Reading a nanobody interface with ATG12

The starting design is a nanobody set against the ubiquitin-like protein ATG12 of Triparma laevis. Every structure and binding outcome here is a computed prediction, and none is measured.

Target: MSEAASSSTPPAPPPNPPDPKVKIYLMPVGSAPILKRSKFKVSASSPWSQLVMFVRKQLALAPDASLHLYLGSAFSPNMDEQVGGLSECFRVGEELQVQYSIQEAWG

Starting design: QVQLQESGGGLVQAGGSLRLSCAASGSLDNVQAMGWYRQAPGKQRELVAAIITEDNTEYANSVKGRFTISRDNAANTVYLQMNSLKPEDTAVYYCNVLKLDSEGDLPSYWGQGTQVTVSS

The predicted pose of the binder on its target:
Amino acid sequence: MSEAASSSTPPAPPPNPPDPKVKIYLMPVGSAPILKRSKFKVSASSPWSQLVMFVRKQLALAPDASLHLYLGSAFSPNMDEQVGGLSECFRVGEELQVQYSIQEAWG
Amino acid sequence: QVQLQESGGGLVQAGGSLRLSCAASGSLDNVQAMGWYRQAPGKQRELVAAIITEDNTEYANSVKGRFTISRDNAANTVYLQMNSLKPEDTAVYYCNVLKLDSEGDLPSYWGQGTQVTVSS
Repeated sequence: MSEAASSSTPPAPPPNPPDPKVKIYLMPVGSAPILKRSKFKVSASSPWSQLVMFVRKQLALAPDASLHLYLGSAFSPNMDEQVGGLSECFRVGEELQVQYSIQEAWG
Repeated sequence: QVQLQESGGGLVQAGGSLRLSCAASGSLDNVQAMGWYRQAPGKQRELVAAIITEDNTEYANSVKGRFTISRDNAANTVYLQMNSLKPEDTAVYYCNVLKLDSEGDLPSYWGQGTQVTVSS
């Protein structure tokens, strides 16, 4: 990969003509609903918060609804972590396997 | 493809206000979120505010009560009203669109950024 494709310098072009992708596999835990699409690619430069927002939208969650995304059973990444870096550390085979859970009222 | 054009940045005294605009063009079907991120020198790019749906917005704790995100669907424009600005709000602010493409993947599109500088 060329160093010239980096977004690290001021007035760098913000569009990424090379857009490395990470394969994501979203897995529901507990009572979380099954998503219509569980496998897809995201930009490696995407912050973790974007996966969280995507899942919230797909599940039509209210703003205050509880949603947790995590890796390796228990690790919740910082919202600002780039997905590319997380994949390098946590991927299983070619996929970053991401668990999601919601907390619902008992009853 | 999506193109994003930010405007409205500048130099302002602490306590002042700025309004950022981001005009989006191109293929805007299946947008999942639109929002603003910022990056100060030596720090990671952090979420400032996002609209997931008309009823669902997200704010960083450090800006709640001071910043308001809104959108004009007819103009495909997202706004960030920044009030009660503090020197720690100094950063380059980036507009972002997260959308599904025709292959079902979730690329993220970024603007070029607009500098906001808050003097004490």

Numbering is sequential along each chain and follows no antibody scheme. The binder's CDR1 and CDR2 rest on a target helix, with Q32, A33, A50 and I52 gathered around target M53, F54, R56 and K57. Binder Y37, N96, L98 and S108 surround target Q50. CDR3 also follows a target strand, where binder L106 pairs its backbone with K41 and lays its side chain against F40, V42 and the helix's F54. Each trial makes swaps in the reference, the best binder so far.

Would N to D at position 56 be a step backward for this binder? Prediction: no, more like standing still. This CDR2 residue keeps its contact with target P63 and adds a salt bridge to target R56. The cost of stripping water from the charges may offset their attraction.

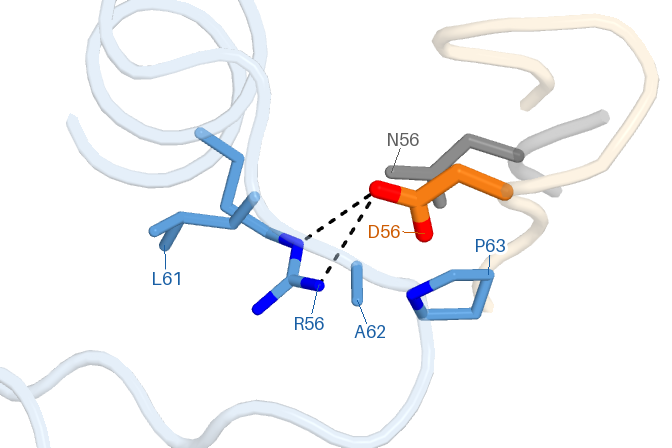
N to D at position 56, with the old side chain gray, the new orange, and target R56, L61, A62 and P63 blue. Dashes in these pictures mark polar contacts in a single prediction; a bond that most other predictions lack is treated as absent in the text.

Do L to V at position 100 and G to L at position 104 improve binding? Prediction: no, a regression. The shorter valine nearly loses touch with target F54, and position 104 gives up its backbone hydrogen bond to target R37. Either CDR3 loss could be responsible.

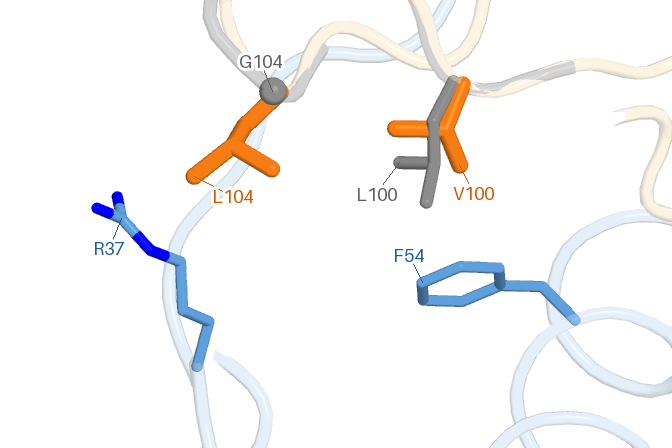
The swaps at 100 and 104, with target R37 and F54.

Briefly: what do L to N at position 98 and S to L at position 108 do for binding? Prediction: they impair it greatly. Asparagine only grazes target Q50, and the new leucine rests on target S46 without serine's hydrogen bonds to S43 and Q50. The binder shifts, perhaps because its hold on Q50 loosens.

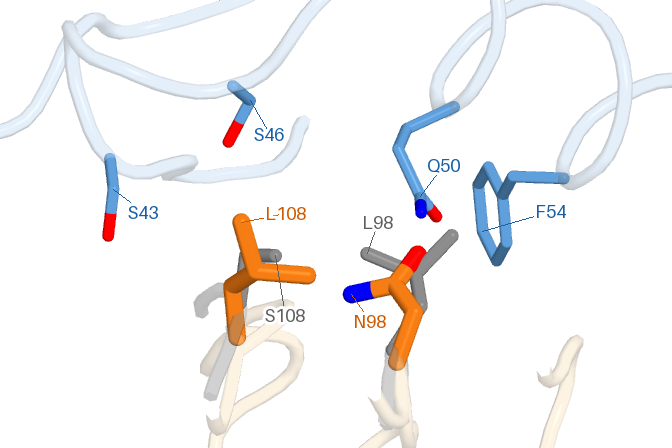
The swaps at 98 and 108, with target S43, S46 and Q50.

Would L to A at position 100 with D to P at position 105 be a step backward? Prediction: yes, binding worsens sharply. Both new residues touch target F54, but binder positions 105 and 106 lose their hydrogen bonds to target K41. Proline, rigid and lacking an amide hydrogen, may change how the loop pairs with the strand.

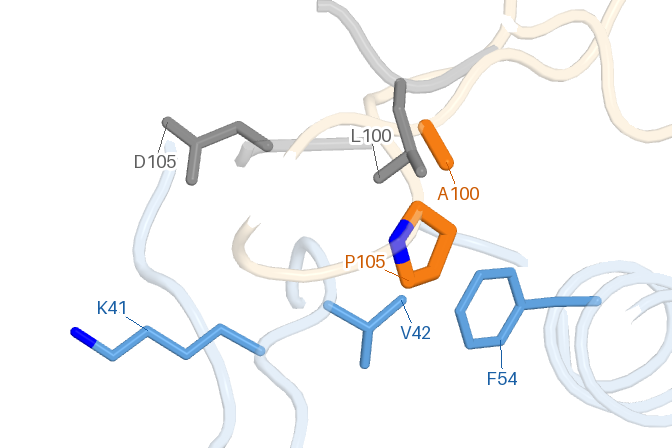
The swaps at 100 and 105 near target K41, V42 and F54, with the old binder overlaid on the new pose.

Does the variant with L to Q at position 100 and L to G at position 106 represent an improvement? Prediction: no, a large regression. Both leucines cover target F54 in the reference, and without them the binder cannot be placed reliably. Together they probably form a hydrophobic anchor.

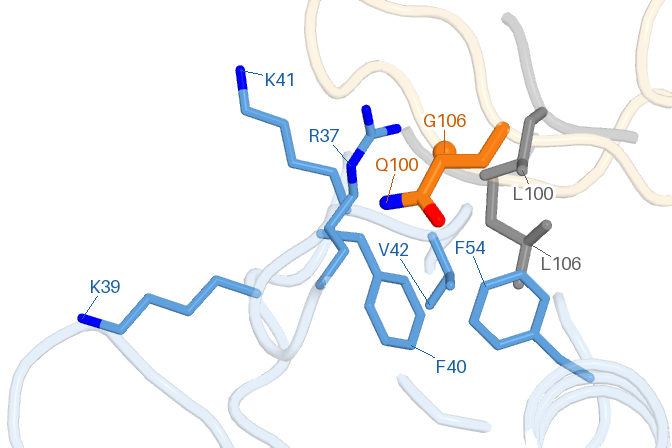
The swaps at 100 and 106, with target F40, K41, V42 and F54.

In short, how do N to D at position 96 and L to M at position 98 affect binding? Prediction: they impair it. Both positions still engage target Q50, and methionine also reaches M53 and F54. However, binder A33, N56 and L106 lose packing on target M53, P63 and F40 respectively, which may outweigh that gain.

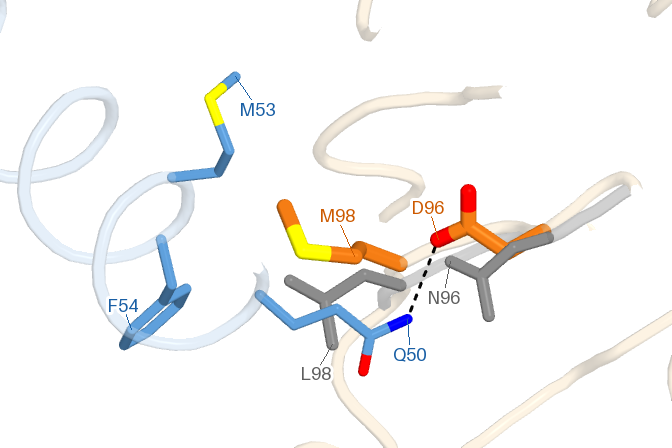
The swaps at 96 and 98, with target Q50, M53 and F54.

Would I to L at position 52 with G to D at position 104 set the binder back? Prediction: no, it stays about level. Leucine keeps target M53 but lets go of R56 and K57. Aspartate trades a backbone bond to target R37 for one to K41 and leans on R37 and F40. Gains and losses may cancel.

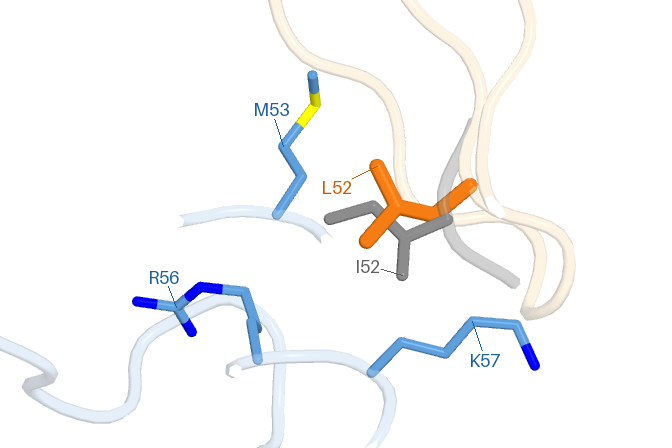
I to L at position 52, with target M53, R56 and K57.

Are L to Q at position 106 and P to Y at position 107 an improvement? Prediction: no, a regression. Glutamine preserves leucine's contacts, and tyrosine, replacing a scarcely engaged proline, finds target K21. Yet the binder shifts and its Q32 loses target F54 and Q58, so the cost may lie away from the swaps.

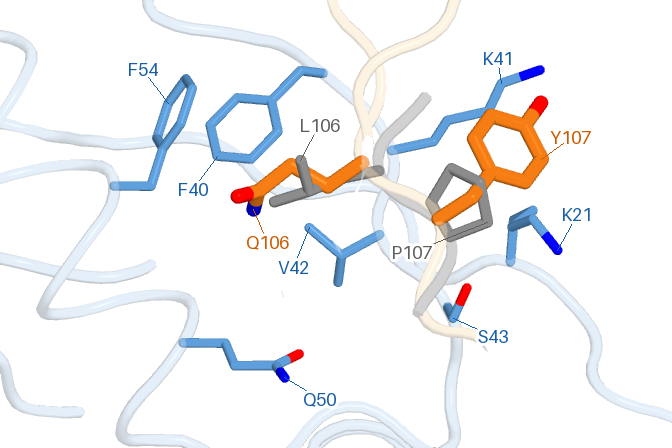
The swaps at 106 and 107, with target K21, F40, V42 and F54.

Briefly: Q to A at position 32, S to H at position 108, and binding? Prediction: little effect. Histidine keeps the hydrogen bond to target Q50 and adds others to D19, S45 and S46. Alanine forfeits the bond to target Q58 and most contact with F54 and K57, possibly erasing any benefit.

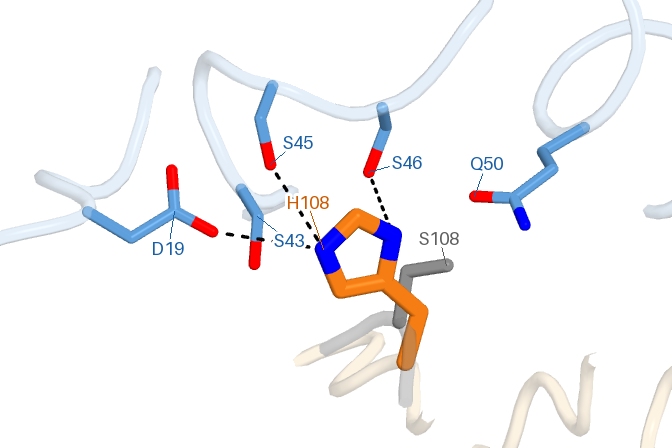
S to H at position 108, with target D19, S45, S46 and Q50.

Would D to I at position 55 with N to D at position 56 be a step backward? Prediction: no, a step forward. Isoleucine settles against target P63, which the old aspartate hardly reaches, while binder D56 leaves P63 and pairs with target R56. Since D56 alone changes little, the nonpolar contact probably matters, by itself or with the salt bridge. Both swaps enter the reference.

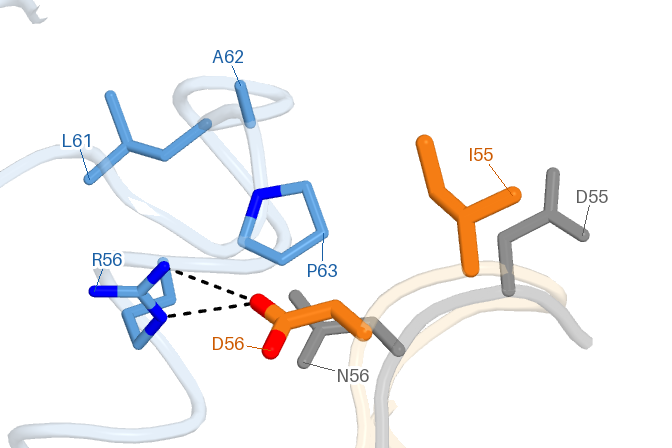
The swaps at 55 and 56, with target R56 and P63.

Do D to G at position 56 and L to K at position 98 improve on this reference? Prediction: no, a severe regression. Glycine removes the salt bridge to target R56, lysine replaces packing on target Q50 with a hydrogen bond, and the binder docks differently. Burying a charge at 98 may be costly, though neither swap is isolated.

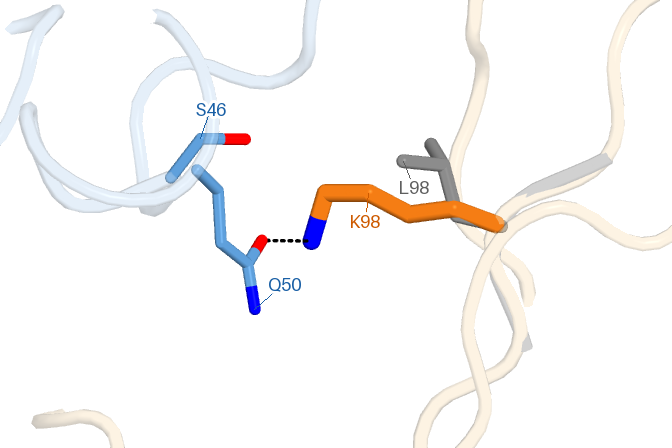
L to K at position 98 near target S46 and Q50, with the old binder overlaid on the new pose.

In brief, what follows from A to N at position 33 and G to R at position 104? Prediction: no real effect on binding. Asparagine stays on target M53 and adds a bond to the backbone of Q50. Arginine pairs its backbone with target K41 but brings positive charge near R37, perhaps offsetting the gain.

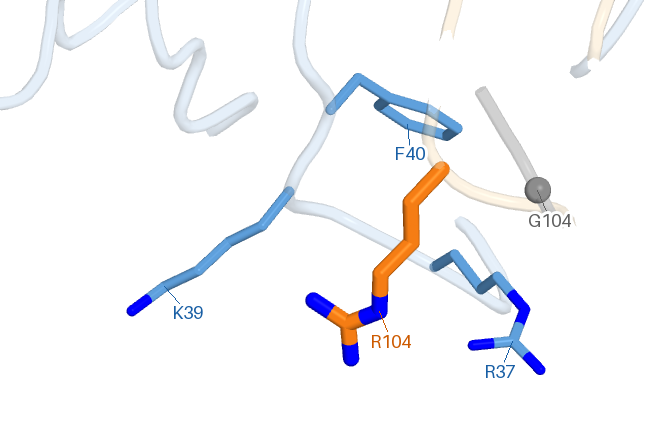
G to R at position 104, with target R37, K39 and F40.

Would I to Y at position 52 be a setback? Prediction: yes, binding worsens greatly. Tyrosine keeps target M53 and K57 but loses R56, while binder A33 comes off target M53 and binder I55 off target P63. The ring seems too bulky for this spot against the helix.

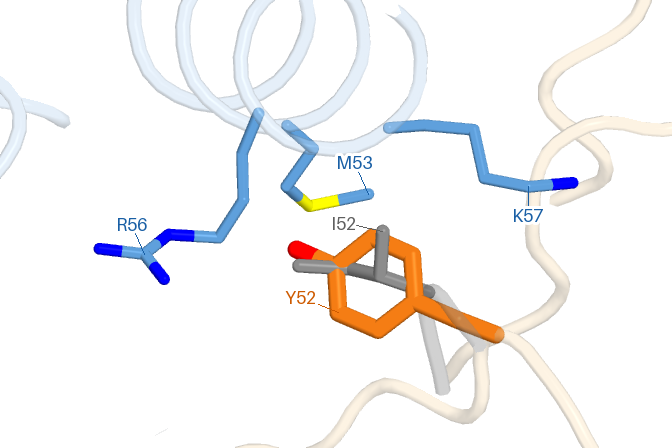
I to Y at position 52, with target M53, R56 and K57.

Does I to V at position 55 represent an improvement? Prediction: no; binding is neither better nor worse. Valine sits against target P63 as isoleucine does, suggesting that a smaller branched side chain suffices. The reference keeps isoleucine.

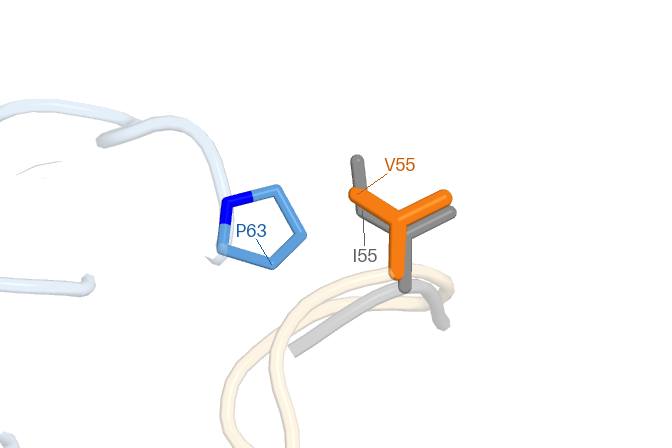
I to V at position 55, with target P63.

Briefly: how does binding respond to Q to E at position 32 and N to Y at position 96? Prediction: it suffers. Glutamate retains glutamine's contacts with target F54, K57 and Q58. Tyrosine exchanges a hydrogen bond to target Q50 for packing on Q50 and M53. That lost bond is a plausible cause, but the new charge at 32 could contribute.

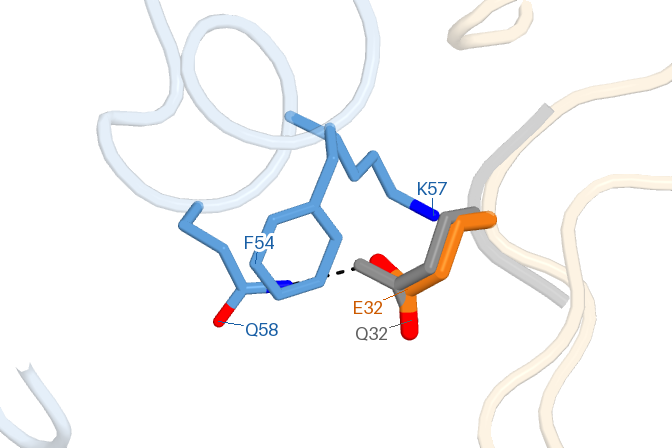
Q to E at position 32, with target F54, K57 and Q58.

Would D to E at position 105 be a step backward? Prediction: no, a step forward. The longer glutamate still lies against target K41, without aspartate's hydrogen bond to its backbone. Binder L100 takes over target F40 from L106, binder E103 takes over target R37 from G104, and framework L47 gains target M53. The loop may fit better, though no single contact explains the gain. E105 joins the reference.

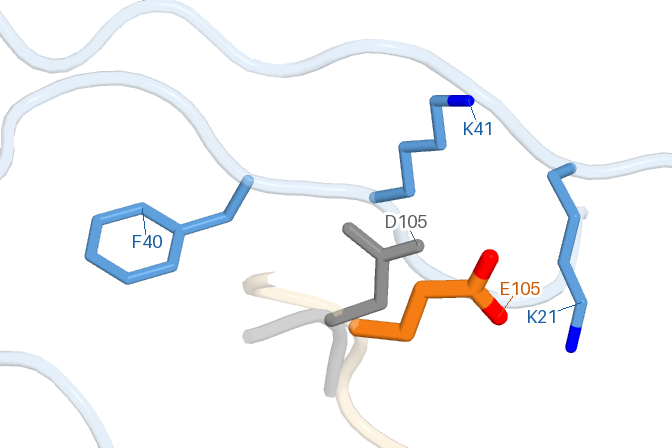
D to E at position 105, with target K21, F40 and K41.

Does G to L at position 104, now alone, improve binding? Prediction: no; it stays much the same. The backbone bond to target K41 persists and leucine adds packing on R37 and F40, while binder L47 and E103 lose their new contacts. This points toward valine at 100 as the liability in the earlier pair, although the reference has since changed.

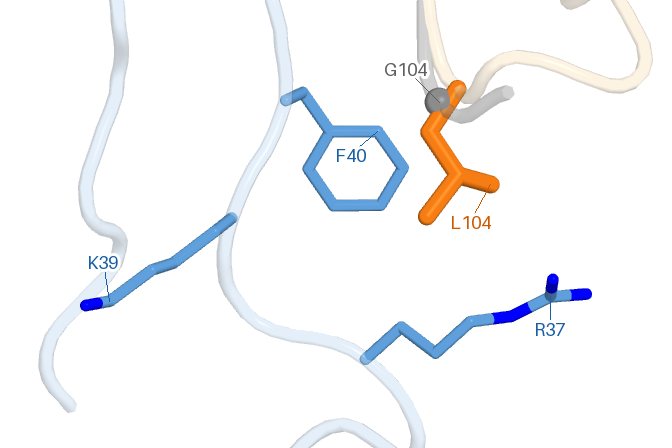
G to L at position 104, with target R37, K39 and F40.

Briefly: E to Q at position 58 and binding? Prediction: no appreciable effect. The salt bridge to target R56 gives way to packing on it and a hydrogen bond to the backbone of target P63. Binder D56 may already supply enough negative charge.

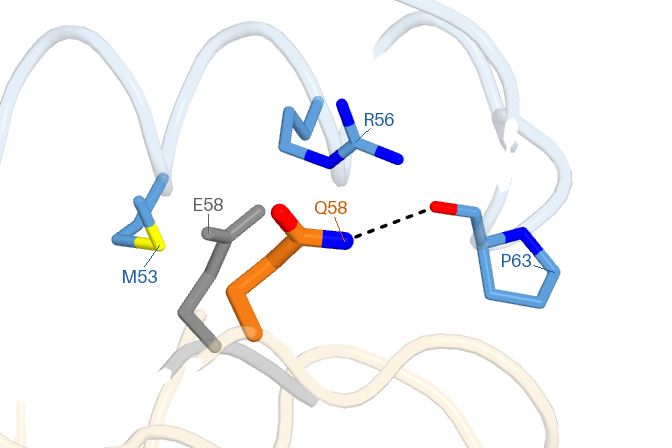
E to Q at position 58, with target M53, R56 and P63.

Would E to R at position 103 cost this binder anything? Prediction: no, it holds about steady. Either residue bonds to target R37 through its backbone, which is probably why reversing the charge matters so little.

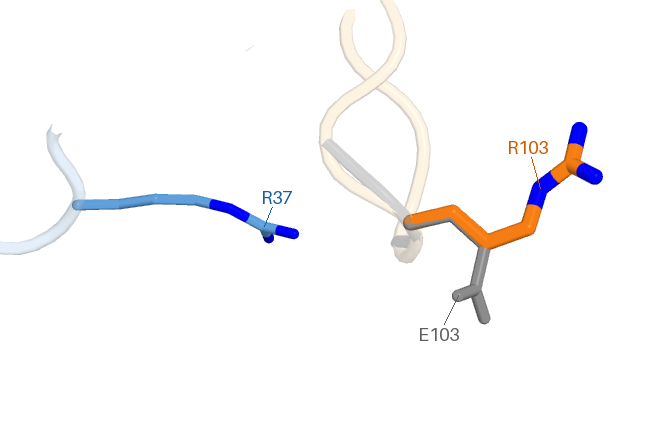
E to R at position 103, with target R37.

The best design carries D to I at position 55, N to D at position 56 and D to E at position 105. Its interface is modelled with confidence, and it is predicted to bind far better than the start.

Final design: QVQLQESGGGLVQAGGSLRLSCAASGSLDNVQAMGWYRQAPGKQRELVAAIITEIDTEYANSVKGRFTISRDNAANTVYLQMNSLKPEDTAVYYCNVLKLDSEGELPSYWGQGTQVTVSS

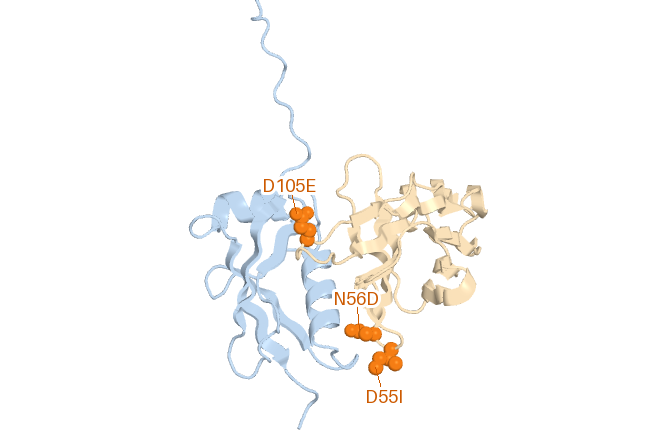
The final complex, with the target pale blue, the binder pale orange and the changed side chains as orange spheres.

What, then, does this target want? The predictions favor leucines at binder positions 100 and 106 over target F40, V42 and F54, a CDR3 backbone paired with target K41, and glutamate at 105. Around target Q50 they favor binder L98 flanked by hydrogen bonders: asparagine at 96, and serine or perhaps histidine at 108. In CDR2 they favor an aliphatic residue at 52 against target M53, isoleucine or valine at 55 against target P63, and an accompanying acid facing target R56.

Binder positions 103 and 104 appear tolerant. The predictions disfavor tyrosine at 52, along with paired swaps that replace N96, L98, L100 or L106 or put proline at 105. Extra contacts alone often bring no predicted gain, especially when the binder shifts or loses its hold elsewhere.